# Fitting a nanobody to a Floricoccus transcobalamin-like domain

The chemical problem at this site was its mixed surface, where aromatic and methionine side chains lay beside loops with charged groups and exposed backbone. A binder has to cover the greasy parts of such a surface while compensating any polar groups it strips of water. The target was a transcobalamin-like C-terminal domain-containing protein from Floricoccus, possibly just one domain of it, and the binder was a nanobody.

Target sequence: MKKKITLTLSLFLVISLVACSNKKSEPDKHKEETGKVNLTVKFDEKNTKEFKDIPINADSTVITVLREKVQVEESKGFITAIDGVKQDESANKFWLYKLNGEMANKGAGEQELKDGDKIYFELGSM

Starting nanobody: DVQLVESGGGLVQPGGSLRLSCAASESISNFLLVAWYRQGPGEQRELVAVIFWNDYKNYADSVKGRFTISRDNAKNMVYLLMSNLRPEDTAVYYCNRAREEPWGQGTQVTVSS

Here is the predicted structure of the unmutated complex.
């Protein structure tokens, strides 16, 4: 009993140090699921990824959902690449998204989500 | 529905300047982007300049160094300052959110000696 408690405390301190280092990124275990959303990312005419019934909570945004499913690169507040597929500034092509069939009104980091939302990303010509 | 209304066009001599205004019916601080387009006689509508929500700006090569896009969130206005105007800048100018229908009426800019 005492040896196990001592070893557990030592392992617990190591685990606590790891857990303390994660305090700023503590998962939202207090957040209730508020709904589910669909995400589509069209890379080109032949390559589309679809993700259905993605759980969301009150803090979920378009960018948080996107980052859960694909690799996102950002610079200066822009999504510059999704899964390695880059924007082309010289051709005025940028990663844009539609929400429920309509062109987005907000940046992906600022767009809140609700149950049933449909998110569609593609490279859009300006 | 969001309305974007263009104004500030007119007749100007080559080398002159004009400032176009784009008035929005709601807060532009939440807009993903606002862009200026232009359409010359018998031509297709082309992008001139874009300003994004984070103030990133991009320009058509034909206007770089001469035109400046800006915004004033307090006034819900987006501006296009056009300097060193040339006859080929003659067009109807439109502001829009990424080619979204419907387009406004536009504002005519005529550069003529």

All structures and binding effects here were computed rather than measured, so read them as predictions. Numbering runs sequentially along each chain and follows no antibody scheme. A script chose the substitutions, applying them to the best design so far, called the reference.

## 1. Leu32→Gln and Arg97→Asn

In the starting nanobody, Leu32 in CDR1 lay against target Ala104 and Lys106, and its backbone hydrogen-bonded to that of target Asn105. Arg97 in CDR3 also bonded to Asn105. The predicted verdict on the pair was a large improvement, and this design became the reference.

Gln32 kept the backbone pairing, rested against target Tyr97 and bonded to the backbone of target Tyr97 and Ala104. Binder Asn97 only grazed the target, while binder Trp53 and Arg99 gained contacts. An amide plausibly suited the exposed backbone, but this design alone could not divide the credit.

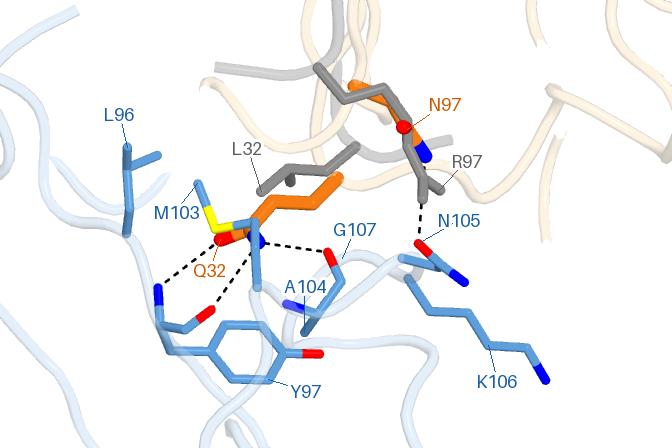
Leu32→Gln and Arg97→Asn near target Tyr97, Met103, Ala104 and Asn105, with old side chains gray, new ones orange and target residues blue. These views use one predicted model apiece and draw its polar contacts as dashes; the discussion ignores those that don't recur across predictions.

## 2. Asn97→Arg

Binder Asn97 had only brushed target Met103 and Asn105. With arginine reintroduced, the predicted affinity fell, so Asn97 stayed.

Arg97 leaned on Met103 and bonded to Asn105, but binder Trp53, Tyr56 and Arg99 lost contacts with target Glu110, Gln87 and Ser125, respectively. The larger residue may have disturbed how the loops sat. The reversal suggested that Asn97 had contributed to the earlier gain.

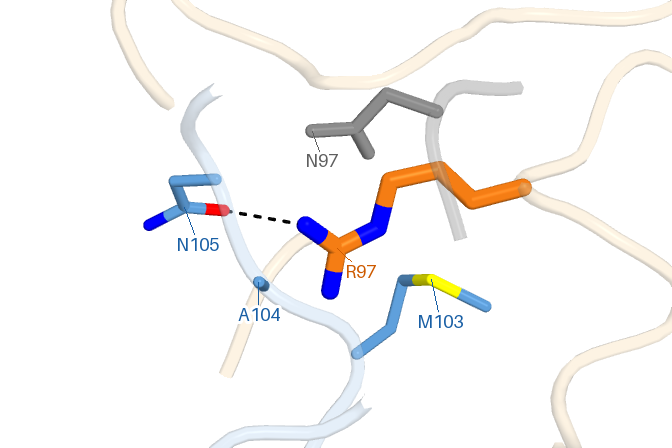
Asn97→Arg beside target Met103, Ala104 and Asn105.

## 3. Glu100→Gln

Glu100 in CDR3 had no lasting contact with the target. With glutamine there, modelled binding came out weaker than for the reference.

Gln100 touched target Met103 and bonded to its backbone, while binder Arg99 lost its bond to the backbone of target Ser125. That may have been a poor trade, or the lost negative charge may have mattered near this lysine-bearing surface.

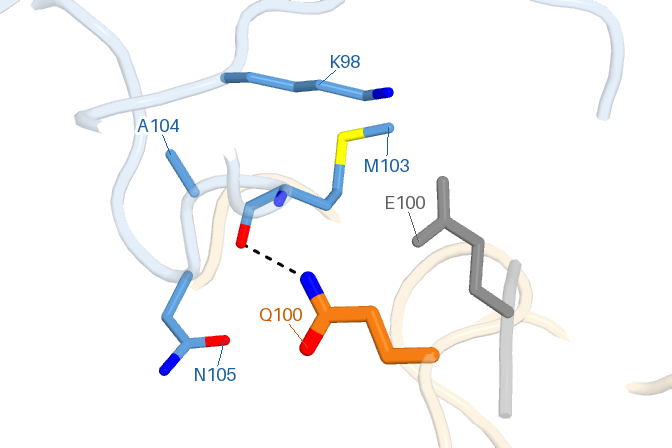
Glu100→Gln with target Lys98, Met103 and Asn105.

## 4. Tyr56→Trp

Tyr56 in CDR2 rested on target Phe78 and Glu89 and hydrogen-bonded to Gln87 and Glu89. Where tryptophan replaced it, the computed affinity slipped.

Trp56 preserved the packing but not the hydrogen bonds, and binder Gln32 and Arg99 also lost bonds to the target backbone. An indole offers a broad aromatic face, but it apparently could not stand in for the tyrosine hydroxyl.

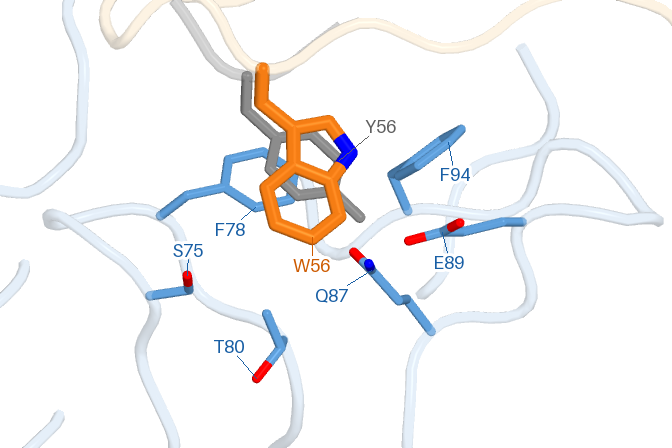
Tyr56→Trp among target Phe78, Gln87, Glu89 and Phe94.

## 5. Tyr56→Leu

This substitution put an aliphatic side chain where binder Tyr56 had spanned target Phe78, Gln87 and Glu89. In sum, the prediction was a large setback.

Leu56 reached only Phe78, and binder Gln32 and Trp53 lost contacts too. Leucine probably fared worse than tryptophan because it gave up the packing against Glu89 as well as the hydrogen bonds.

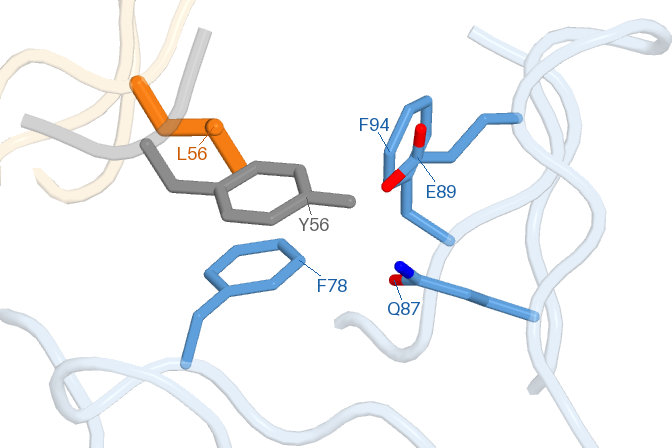
Tyr56→Leu with target Phe78, Gln87 and Glu89.

## 6. Tyr56→Asp and Asn58→His

Binder Tyr56, the partner of target Phe78, Gln87 and Glu89, changed along with its CDR2 neighbor Asn58, which touched target Phe94 and bonded to Asn92 and the Glu89 backbone. With both substitutions introduced, the expected affinity dropped.

Asp56 merely skimmed target Ser75. His58 lay against Glu89 and Phe94 and kept the bond to Asn92, but not the one to the backbone. Losing the tyrosine was a likely cost, though the contacts did not explain why this pair suffered less than Leu56 alone.

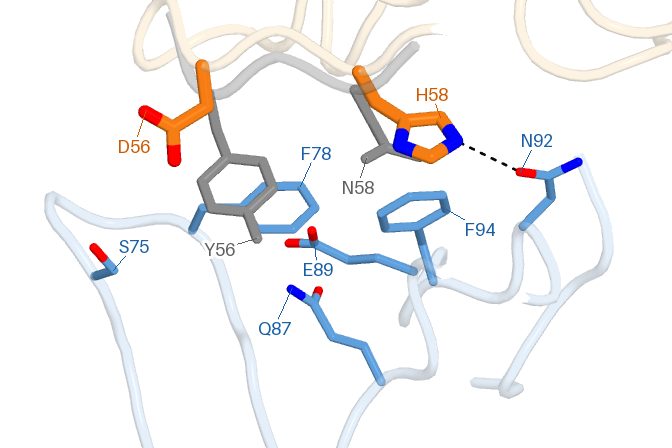
Tyr56→Asp and Asn58→His near target Ser75, Phe78, Glu89, Asn92 and Phe94.

## 7. Leu33→Ser and Arg99→Lys

Leu33 in CDR1 and Arg99 in CDR3 both contacted target Leu96 and Met126, and Arg99 also bonded to the Ser125 backbone. With serine and lysine in place, predicted binding came out about equal to the reference, which was retained.

Ser33 hardly reached Met126, Lys99 touched only that residue, and binder Leu47 lost contact with it. The missing contacts may have been worth little, or one substitution may have offset the other.

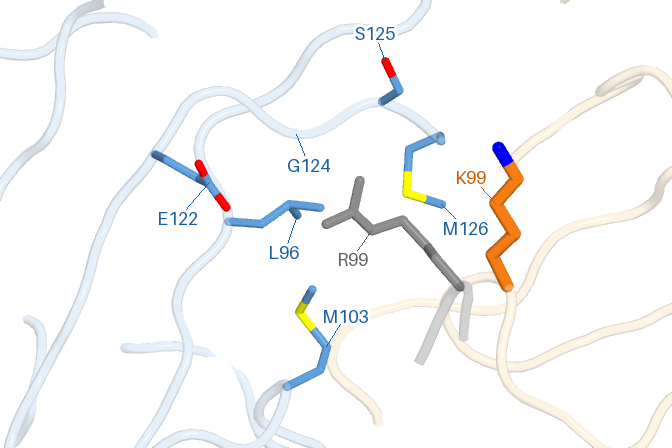
Arg99→Lys beside target Leu96, Ser125 and Met126.

## 8. Leu33→Ser and Tyr56→Asn

Binder Leu33 had covered target Leu96 and Met126, while Tyr56 engaged target Phe78, Gln87 and Glu89. Where both became small polar residues, the modelled affinity slid sharply.

Ser33 and Asn56 made only glancing contact with Met126 and Phe78, respectively. Because Ser33 had been tolerated alongside Lys99, suspicion fell mainly on the lost tyrosine, although neither substitution was tested alone.

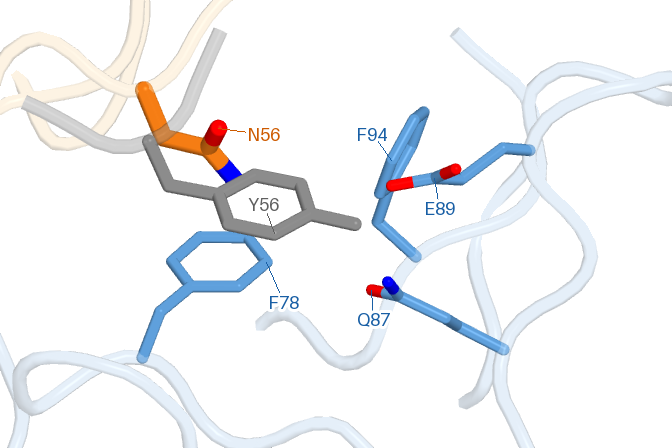
Tyr56→Asn with target Phe78, Gln87 and Glu89.

## 9. Leu33→Glu

Here a carboxylate replaced the binder leucine that sat against target Leu96 and Met126. The computed result amounted to a setback.

Glu33 still reached Met126 but let go of Leu96, which binder Gln32 now touched. Partly burying a charge among nonpolar groups is costly, which could explain why glutamate fared poorly where uncharged serine had been tolerated in one pairing.

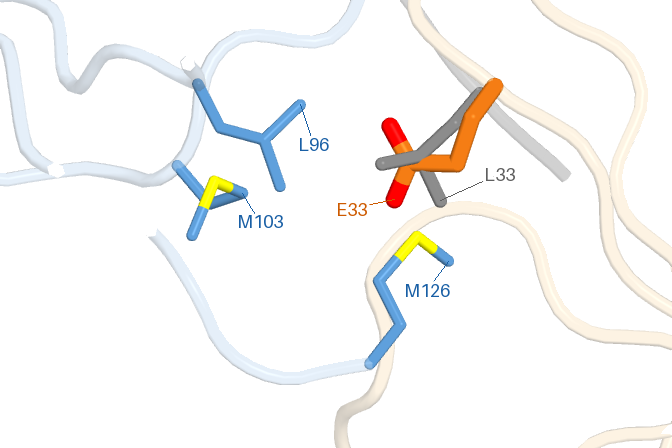
Leu33→Glu near target Leu96, Met103 and Met126.

## 10. Leu33→Met and Asn58→Met

Binder Leu33 contacted target Leu96 and Met126, and binder Asn58 touched target Phe94 while bonding to Asn92 and the Glu89 backbone. With methionine introduced at both positions, the predicted affinity fell steeply.

Met33 kept the leucine's partners. Met58 lay against Glu89 and Phe94 without hydrogen bonding, and binder Gln32, Tyr56 and Arg99 lost bonds as well. Erosion of these polar contacts was a plausible cause, but the blame could not be assigned to either methionine.

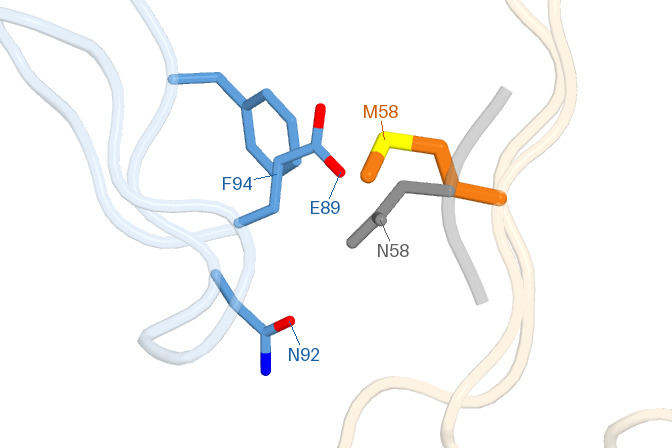
Asn58→Met with target Glu89, Asn92 and Phe94.

## 11. Asn58→Arg

Binder Asn58 offered a short, neutral amide to target Glu89, Asn92 and Phe94. With arginine instead, binding was predicted to be weaker than for the reference.

Locally, Arg58 looked attractive, since it kept the hydrogen bonds and added a salt bridge to Glu89. However, binder Trp53 lost target Gly107 and Glu110, and binder Tyr56 lost its bond to target Gln87. Accommodating the long side chain probably cost more than an exposed ion pair returned.

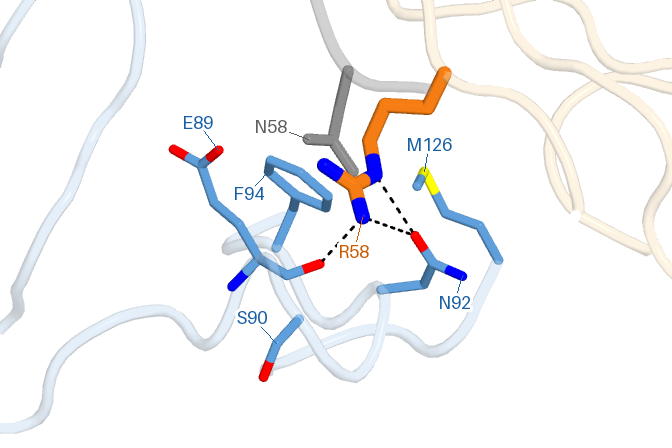
Asn58→Arg beside target Glu89, Asn92 and Phe94.

## 12. Asn30→Arg and Phe52→Met

Asn30 in CDR1 touched target Glu110 and paired backbone to backbone with Gly107. Phe52 in CDR2 sat against target Phe78 and Phe94. Where these substitutions were made, the expected affinity declined.

The nanobody shifted on the target. Arg30 formed a salt bridge with Glu110 but approached the positive charge of target Lys106, and Met52 exchanged Phe78 for target Met126. Repulsion, lost aromatic packing or the shift itself could each have contributed.

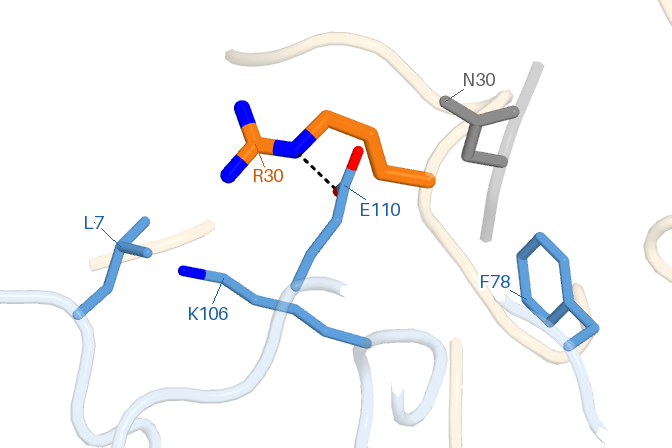
Asn30→Arg near target Lys106 and Glu110, with the old binder superimposed on the new pose.

## 13. Phe31→Asp and Tyr56→Trp

Phe31 in CDR1 lightly brushed target Asn105, Lys106 and Gly107, while binder Tyr56 engaged target Phe78, Gln87 and Glu89. The prediction for this pair was a severe setback.

The complex could not be modelled reliably, so there were no new contacts to interpret. Trp56 alone had done less harm, suggesting that Asp31 added to the damage, perhaps by unsettling the shape of CDR1.

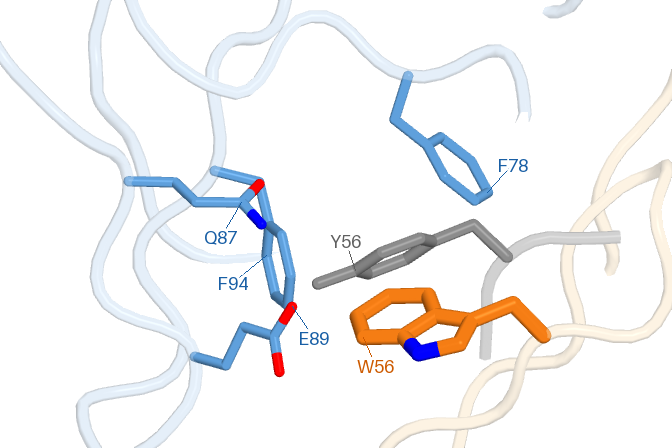
Tyr56→Trp with target Phe78, Gln87, Glu89 and Phe94.

## 14. Arg99→Tyr

Binder Arg99 lay across target Leu96 and Met126 and bonded to the Ser125 backbone. With tyrosine introduced, the computed affinity rose, and this design became the reference.

Tyr99 gave up the hydrogen bond but covered target Leu96, Met103, Ser125 and Met126, although binder Tyr37 lost touch with Met126. A neutral ring probably matched this largely nonpolar patch better than a flexible, charged chain.

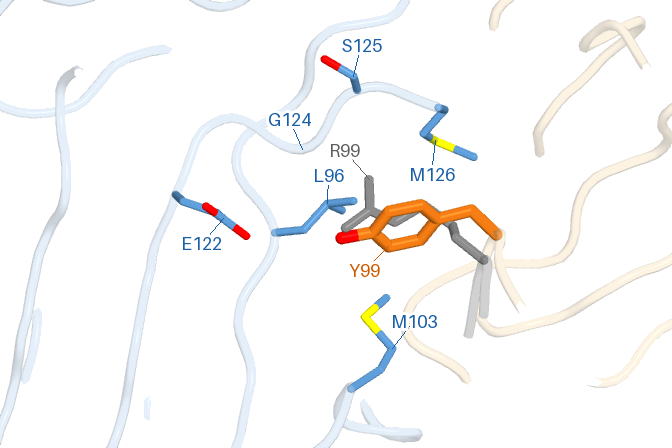
Arg99→Tyr among target Leu96, Met103, Ser125 and Met126.

## 15. Phe52→Leu

Binder Phe52 formed an aromatic cluster with target Phe78 and Phe94. With leucine there, modelled binding came out far weaker than for the reference.

No trustworthy arrangement of the complex emerged, so the reason remained tentative. Leucine is hydrophobic but lacks the reach and flat face of a ring. The decline of the Met52 design was consistent with a need for that shape.

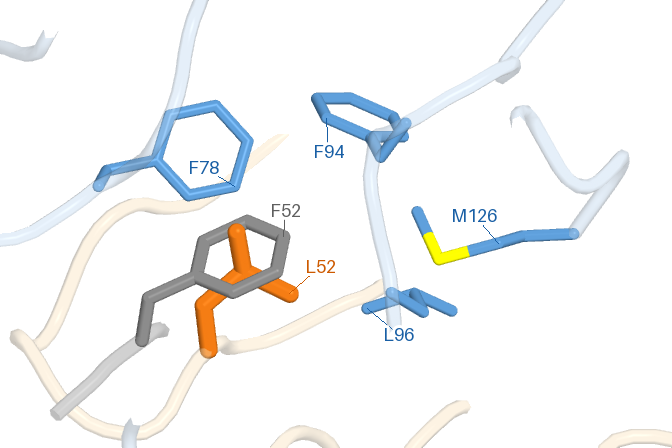
Phe52→Leu near target Phe78, Phe94, Leu96 and Met126.

## 16. Asn54→Leu

Asn54 in CDR2 touched target Phe78 and bonded to the backbone of Ser75 and Lys76. Where leucine took its place, the predicted affinity climbed substantially, and Leu54 was carried into the reference.

Leu54 rested on target Gly77, which binder Trp53 no longer touched, and binder Phe52 gained target Met126. These contacts did not readily explain so large a gain. Perhaps the asparagine's bonds had barely repaid the loss of water, whereas leucine could settle closely over a glycine.

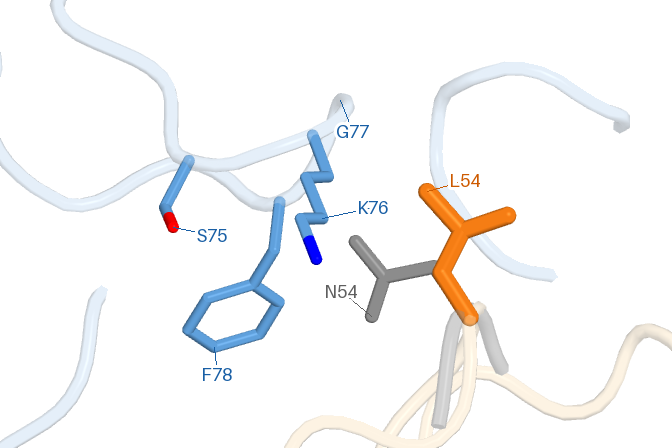
Asn54→Leu beside target Ser75, Lys76, Gly77 and Phe78.

## 17. Asn58→Met

In the updated reference, binder Asn58 contacted target Glu89 and Phe94 and bonded to the Glu89 backbone. The modelled verdict on methionine alone was a setback.

Met58 retained only Phe94, so losing the hold on Glu89 was the likely cost. Taken with the histidine and arginine designs, this suggested that the position needed both compactness and hydrogen bonding.

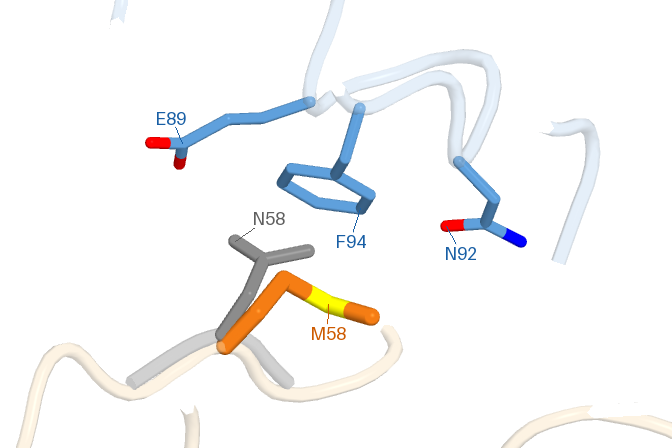
Asn58→Met near target Glu89, Asn92 and Phe94.

## 18. Gln32→Leu

Binder Gln32 bonded to the backbone of target Tyr97, Ala104 and Asn105 and lay against Tyr97, Met103 and Gly107. With the original leucine restored, the predicted affinity fell, so Gln32 stayed.

Leu32 returned to target Ala104 and Lys106, and its hydrogen bonding shrank to the backbone pairing with Asn105. Binder Leu33 and Asn97 also lost contacts. This reversal supported a contribution from glutamine itself, probably through its amide.

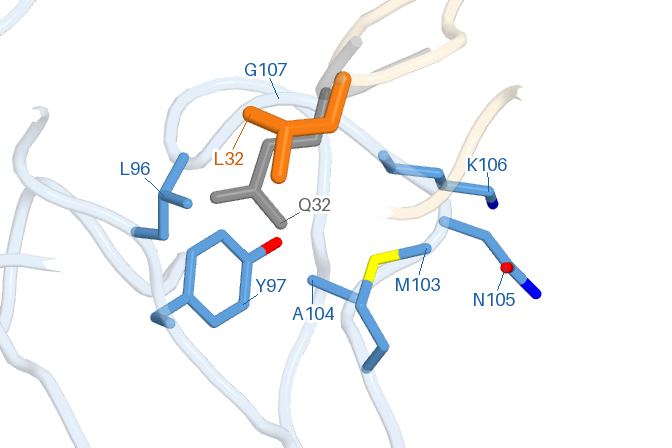
Gln32→Leu with target Tyr97, Ala104, Asn105 and Lys106.

## The best design and what the target favored

The best design carried Leu32→Gln, Asn54→Leu, Arg97→Asn and Arg99→Tyr. It was predicted to bind far better than the starting nanobody, with a confidently modelled interface.

Final sequence: DVQLVESGGGLVQPGGSLRLSCAASESISNFQLVAWYRQGPGEQRELVAVIFWLDYKNYADSVKGRFTISRDNAKNMVYLLMSNLRPEDTAVYYCNNAYEEPWGQGTQVTVSS

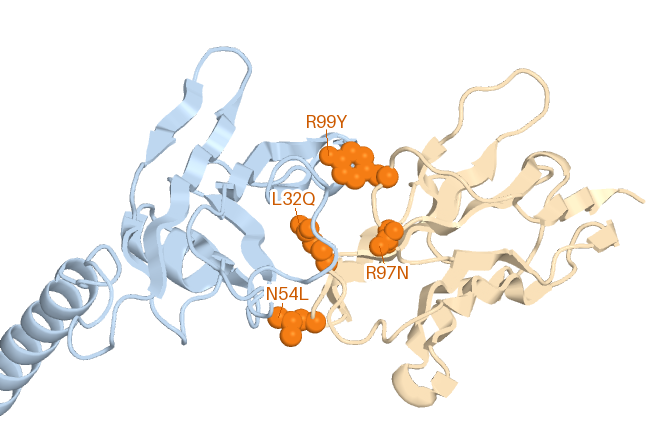
The whole final complex, with the target pale blue, the binder pale orange and side chains that differ from the start as orange spheres.

The predictions favored aromatic residues over the target's nonpolar patches: binder Phe52 against target Phe78 and Phe94, and binder Tyr99 across target Leu96, Met103 and Met126. Binder Leu33, Tyr37, Leu47 and Val50 completed the cover around Met126, though only Leu33 was varied. Over target Gly77, leucine was strongly preferred to asparagine at binder position 54.

For polar contacts, the predictions favored neutral side chains of suitable length. Binder Gln32 met the target backbone at Tyr97 and Ala104, binder Asn58 met it at Glu89, and binder Asn97 sat beside target Asn105. Binder Tyr56 combined a ring for target Phe78 with a hydroxyl suited to Gln87 and Glu89, and every design that replaced it fared worse.

On the binder, the predictions argued against replacing Phe52 or Tyr56, enlarging Asn58, restoring Arg97, changing Glu100 to glutamine, or placing an acid at position 33 and possibly 31. They also cautioned against chasing a new salt bridge or hydrogen bond when contacts elsewhere were lost in exchange.